# Design review: a minibinder for an actinomycete short-chain dehydrogenase

Target, an NAD(P)-dependent short-chain alcohol dehydrogenase from Actinomycetes: MTTADGAVTAVEALPEVDILVNNLGIFGAQPAMEITDDDWRRYFEVNVLAAIRLTRAYLPGMRERGWGRIQYIASDSAVVIPTEMIHYGVSKTALLAVSRGFAKEAAGSGVTVNSVIAGPTHTGGVEQFVRSLVGDDLPWDVAQREFMLRHRPQSLLRRLIEPAEIANLVVYLASPLASATTGAAVRVDGGYVDAILP

Starting binder, 81 residues: SLKIKEFDNNDEDLEELRETLEEIFEERDLDVDSVDLLMPIIEKIGDFYIDDEPVVAISIGPLKIQIGNKVTLAYYDEDDN

Structure prediction before any mutation:
Amino acid sequence: MTTADGAVTAVEALPEVDILVNNLGIFGAQPAMEITDDDWRRYFEVNVLAAIRLTRAYLPGMRERGWGRIQYIASDSAVVIPTEMIHYGVSKTALLAVSRGFAKEAAGSGVTVNSVIAGPTHTGGVEQFVRSLVGDDLPWDVAQREFMLRHRPQSLLRRLIEPAEIANLVVYLASPLASATTGAAVRVDGGYVDAILP
Amino acid sequence: SLKIKEFDNNDEDLEELRETLEEIFEERDLDVDSVDLLMPIIEKIGDFYIDDEPVVAISIGPLKIQIGNKVTLAYYDEDDN
Repeated sequence: MTTADGAVTAVEALPEVDILVNNLGIFGAQPAMEITDDDWRRYFEVNVLAAIRLTRAYLPGMRERGWGRIQYIASDSAVVIPTEMIHYGVSKTALLAVSRGFAKEAAGSGVTVNSVIAGPTHTGGVEQFVRSLVGDDLPWDVAQREFMLRHRPQSLLRRLIEPAEIANLVVYLASPLASATTGAAVRVDGGYVDAILP
Repeated sequence: SLKIKEFDNNDEDLEELRETLEEIFEERDLDVDSVDLLMPIIEKIGDFYIDDEPVVAISIGPLKIQIGNKVTLAYYDEDDN
């Protein structure tokens, strides 16, 4: 029984991880012929291998307890390779295979493993980028629609996805309700990938 | 060293959590825009686990987040590596 320091003690005794969301990565534009070996290694290290290490660390405990949720936040760039950052695209495609491989490792255990294919999303950085292209003097709804029509014409949503809309899928897949979804690459891309599958 | 911070589920504390996450991501040369996705995940998962039962412990990269009556963030400082 702890006093005002009970929160510190509770965190040090935190239960093992039940939900692993691999959401970390780097990206950046670089001409394909200028991507160095070290750039390729860095993208694989940060975007792929880091997620693999965390999965190896937590999956055994999840299997022992008979329940867990593992997700890899990929990108529409895993399917539609961006010409200005092919190393990013390759790294996100690799996550789809990592996800499927660990879903097989978890088979029959009660742990589900999925990847999430997110589309063009309204983040602070993306808002600044959109305004730089279409002008600061338009209402935001008009600005993003112009941007999507000109620069993301494949999108069926015709607007940027709000982060909360991506989060809705992530939270569902993390919940007990998503017990039958595993080994899948699930799209929440506003229809940006111009294909039925993934 | 292990760092531990607690946040109540109110607008002021959640904004402080966001700022803390942004600082951590910046120090580790990670994409700070990722925090825009993390915040609604943290908020919404808390809505699922409202009974007295143990709450979800989530790992997001080098971070452990426990969501219950409070959001507890635990992480190790990244030294000059």

In the starting model, the binder's second strand paired with the target backbone at D18 to V21. Its second helix lay across the largely nonpolar target surface from P163 to V171, with one end near target T123 to G125. All structures and binding outcomes here were computed, and none was measured. Substitutions refer to binder positions.

## S59T + Q66P + K70R

Binder S59 paired with target I19 and V21 and touched V17 and Y58. Q66 met target L14, while K70 had no steady partner. The variant was predicted to underperform the starting design. T59 paired further along, at target V21 and N23, and P66 still touched L14. The shifted pairing, or a strand proline lacking a backbone hydrogen-bond donor, may have been costly.

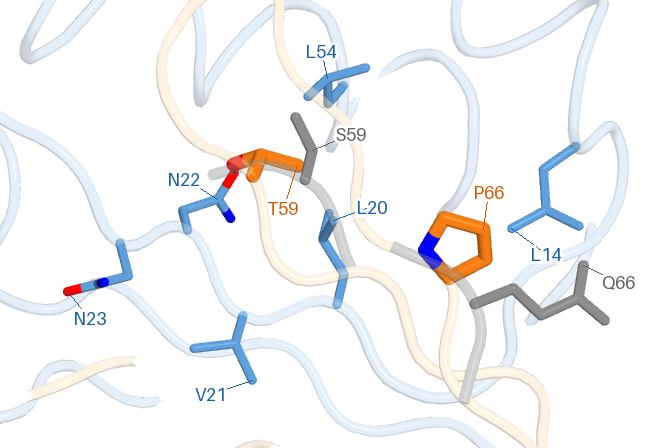
S59T + Q66P near target L14, V21 and N23, with the old binder overlaid on the new pose, old side chains gray, new ones orange and target residues blue. Dashes in these pictures mark polar contacts in a single prediction; the text counts only contacts that most of the models share.

## D33E + I50K

Binder D33 hydrogen-bonded to target T123 and the G125 backbone; I50 had no lasting contact. The computed verdict was stabilizing for binding, and this variant became the current lead. E33 kept both bonds and also touched target G124, while K50 stayed free. Glutamate's extra reach may have suited this site, though the two substitutions were not separated.

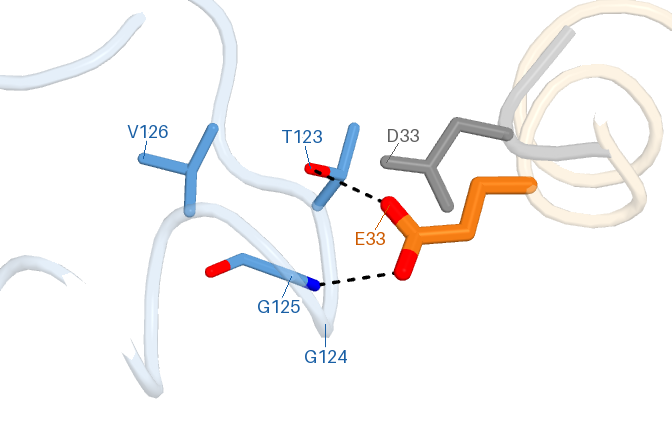
D33E beside target T123, G124 and G125.

## E33D + E53H + I58V

Binder E33 held target T123 to G125, I58 rested on target I19, and E53 had no regular partner. With these substitutions, predicted binding got worse. The pose shifted, D33 lost target G124, V58 met V21, and H53 remained unengaged. This fitted a preference for glutamate at 33 without proving it.

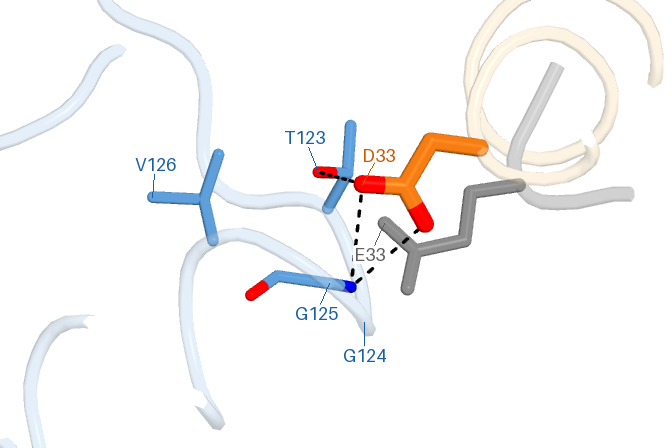
E33D beside target T123 to V126.

## V56L + A57L + I60A

Binder V56 touched target I19, A57 paired with D18 and I19, and I60 lay against V21. Predicted affinity declined. L56 retained target I19 and L57 reached V17, but backbone pairing thinned and A60 only grazed V21. The leucines may have fitted the paired strands less well.

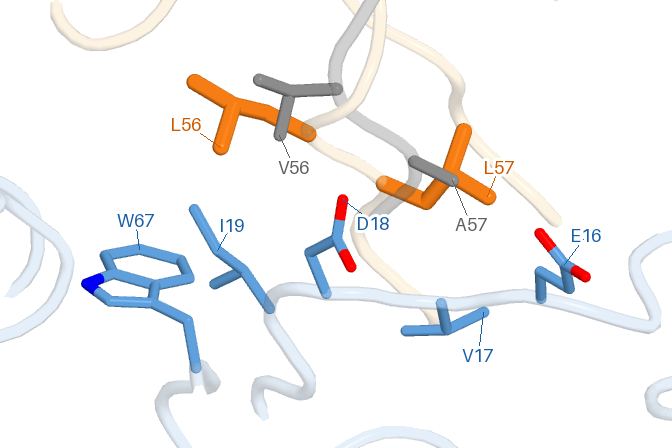
V56L + A57L along target E16 to I19.

## I45Y + P62L + Y76V

Binder I45 contacted target A174, P62 met L24, and Y76 covered T9 and A13. Next to the current lead, this variant was predicted to bind far worse. Y45 reached target I19, V171 and A174 and hydrogen-bonded to the V170 backbone. L62 traded target L24 for G6, and V76 lost A13. Burying a hydroxyl or losing those outer contacts could have outweighed the added packing.

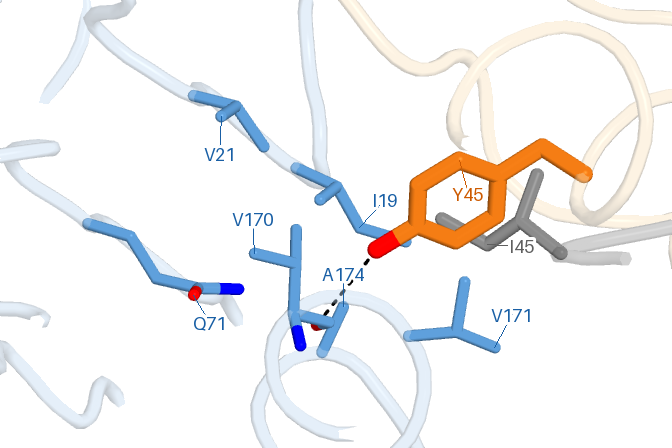
I45Y among target I19, V170, V171 and A174.

## I45F + K64M

Binder I45 touched only target A174, while K64 packed against and hydrogen-bonded to target L14 and Y58. This variant was predicted to outbind the current lead and replaced it. In a shifted pose, F45 spanned target I19, V21, V170, V171 and A174, and M64 settled against A10 and L54. Both plausibly helped by covering nonpolar surface, with phenylalanine carrying no hydroxyl to bury.

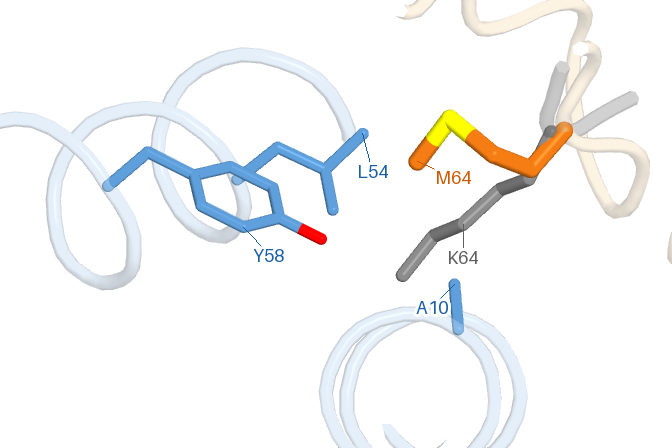
K64M near target A10, L54 and Y58, with the old binder overlaid on the new pose.

## S34D + V56L + I58V

Binder S34, V56 and I58 touched target L24, I19 and V21, respectively. The modelled effect was strongly destabilizing for binding. D34 lost its partner. L56 and V58 kept theirs, but binder F45 slipped off target I19 and V21, suggesting that the strand substitutions disturbed its seating.

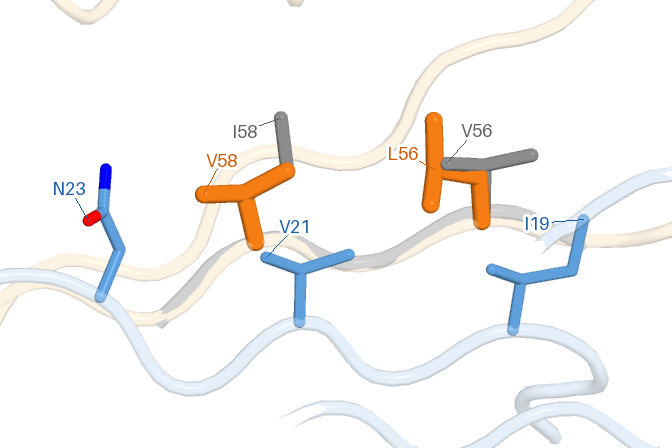
V56L + I58V beside target I19, V21 and N23.

## E53H + I58V

Binder E53 had no persistent contact, and I58 leaned on target V21. Here, predicted binding got much worse. H53 brushed target D18 and V58 stayed on V21. The contacts did not explain so large a drop.

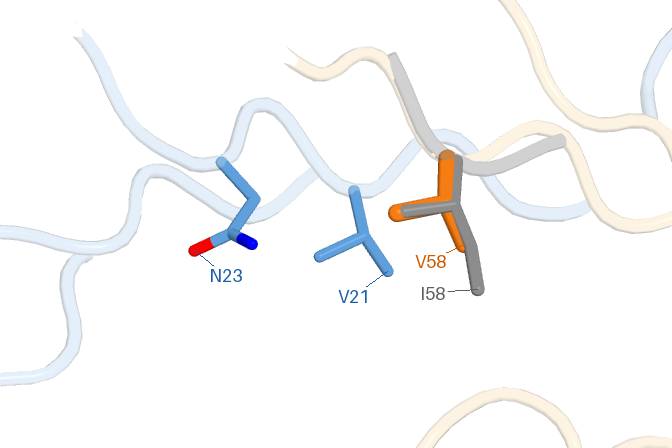
I58V near target V21 and N23.

## V56L + I58V

Binder V56 and I58 sat against target I19 and V21. For this pair, computed affinity fell sharply, so the earlier loss had not required S34D. Both contacts survived, but binder F45 again left target V21, and K44 packed less against target N168. The pair probably disrupted the shared packing of strand and helix.

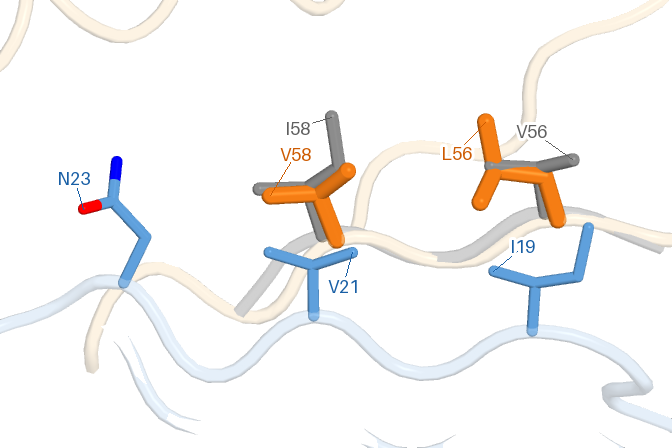
V56L + I58V against target I19 and V21.

## S34Y + A57M

Binder S34 touched target L24; A57 touched V17 and paired with I19 and V21. Compared with the current lead, the variant bound far worse in the model. Y34 kept target L24, and M57 added L14 and L20 with its pairing intact. No lost contact accounted for this, although the larger side chains may have been crowded.

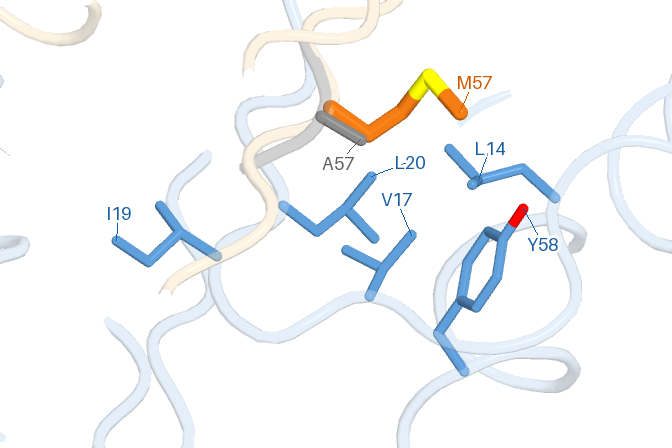
A57M among target L14, V17 and L20.

## K44Q + F45I

Binder K44 lay along target A167, N168 and V171, hydrogen-bonding to N168, and F45 filled the nonpolar patch. The variant was predicted to underperform the current lead by a wide margin. Q44 kept that bond and added one to the target A164 backbone, but I45 merely skimmed V171. Losing the ring was the likelier cause.

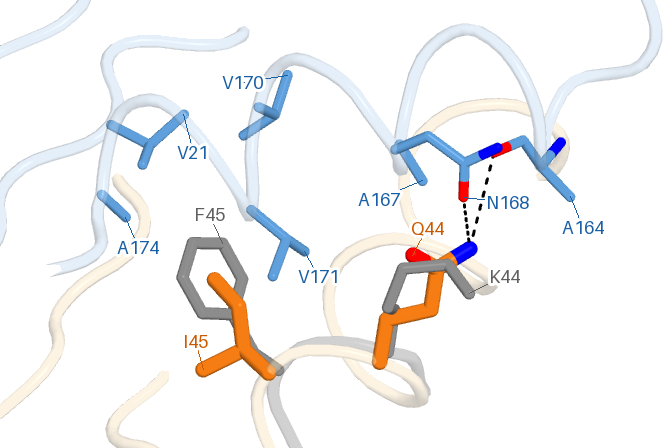
K44Q + F45I facing target A164, N168 and V171.

## F45I + F48L

Binder F45 bridged the target's strand and helix, whereas F48 scarcely reached target V171. The prediction was again strongly destabilizing for binding. I45 and L48 each made only glancing contact with target V171. A second large loss involving F45I strengthened the case for the ring at 45.

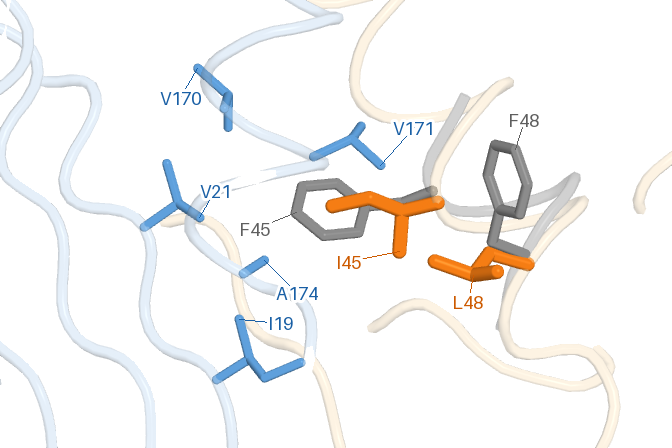
F45I + F48L near target V170, V171 and A174.

## L2H + P40K + Y76Q

Binder L2 grazed target T9 and A13, P40 met P163 and A164, and Y76 covered M1 and T9. With this trio, modelled binding got worse. H2 hydrogen-bonded to target T9 and K40 kept proline's partners, but Q76 made only faint contacts. The new bond perhaps failed to repay the lost aromatic packing.

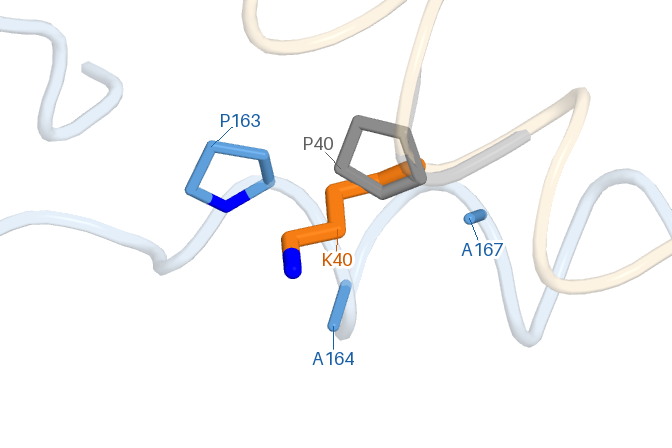
P40K beside target P163 and A164.

## P40A + I58V + I60P

Binder P40 contacted target P163 and A164, I58 contacted V21, and I60 lightly touched N23 and L24. Predicted affinity improved, making this the current lead. A40 kept target P163, while V58 and P60 had unchanged partners. Binder L37 gained target I166, and M64 gained Y58. Removing a helix proline and placing one in a loop may have favored the bound shape. I58V, previously seen only in losing variants, was evidently tolerable in this combination.

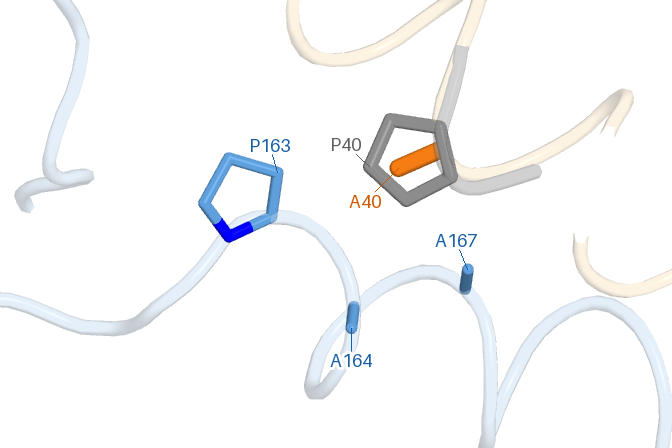
P40A near target P163, A164 and A167.

## K44F + V55N

Binder K44 hydrogen-bonded to target N168, and V55 touched L14, E16 and V17 while pairing with D18 and I19. Beside the current lead, the variant was expected to bind worse. F44 covered target A164, A167, N168 and V171 but could not make lysine's bond. N55 preserved the pairing but lost target L14 and E16. Either loss could have mattered.

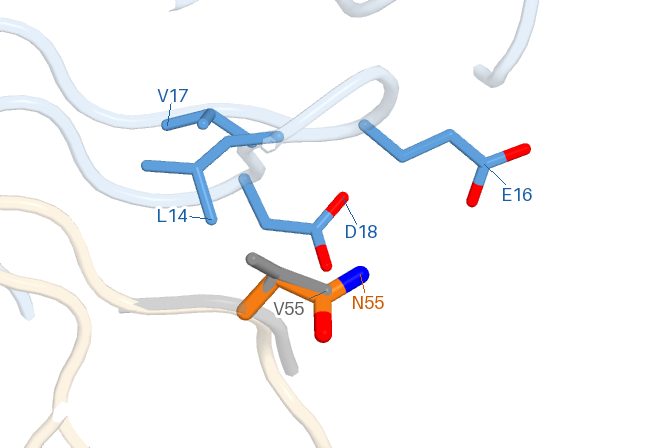
V55N beside target L14 and E16 to D18.

## E33Q + F45Q

Binder E33 hydrogen-bonded to target T123 and G125, and F45 occupied the nonpolar patch. This variant was predicted to fall far short of the current lead. Q33 hardly touched the target, and Q45 had no steady contact. Removing the charge at one site and the ring at the other apparently released both anchors.

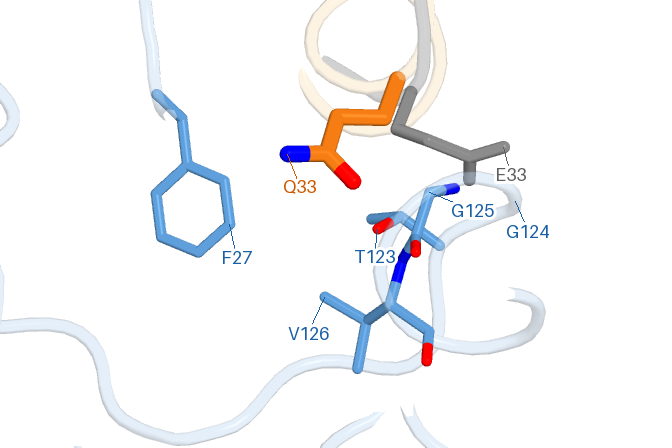
E33Q near target T123, G124 and G125.

## A57Y + S59I

Binder A57 paired with target I19 and V21, and S59 with V21 and N23. The computed verdict was strongly destabilizing for binding. Y57 touched target V21 and I59 touched L24, but both lost their backbone bonds. The added bulk likely pushed the strands out of register.

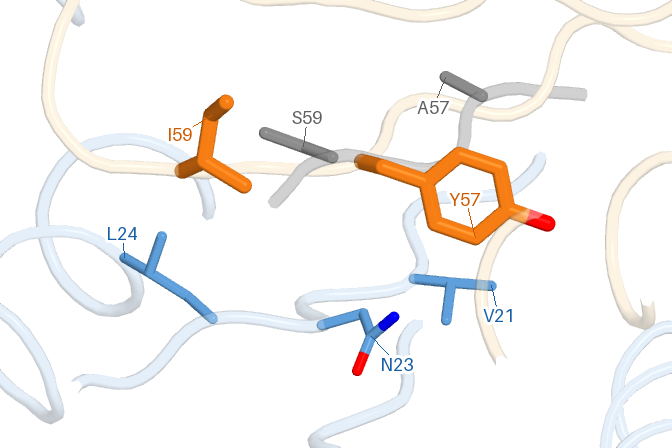
A57Y + S59I near target V21, N23 and L24, with the old binder overlaid on the new pose.

## The resulting design and the target's preferences

The best design carried D33E + P40A + I45F + I50K + I58V + I60P + K64M. It was predicted to bind far better than the start, with a confidently modelled interface.

Final binder: SLKIKEFDNNDEDLEELRETLEEIFEERDLDVESVDLLMAIIEKFGDFYKDDEPVVAVSPGPLMIQIGNKVTLAYYDEDDN

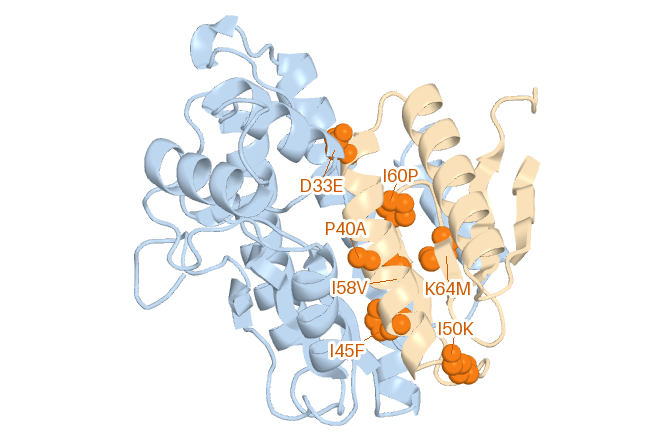
The final complex, with the target pale blue, the binder pale orange and side chains that differ from the start as orange spheres.

Every variant combined substitutions, so single-position preferences remained inferences. The predictions most clearly favored phenylalanine at binder 45, bridging target I19 and V21 with V170, V171 and A174. They also favored backbone pairing of binder 55, 57 and 59 along target D18 to N23, with valine at 55 and 56 and small side chains at 57 and 59. Valine at 58 depended on its context.

Around that core, the models favored glutamate at binder 33 for target T123 and G125, alanine at 40 by target P163, lysine at 44 for target N168, and methionine at 64 against target A10, L54 and Y58. They argued against smaller or polar residues at binder 45, leucine at 56, bulk at 57 and 59, and removing the tyrosine at 76.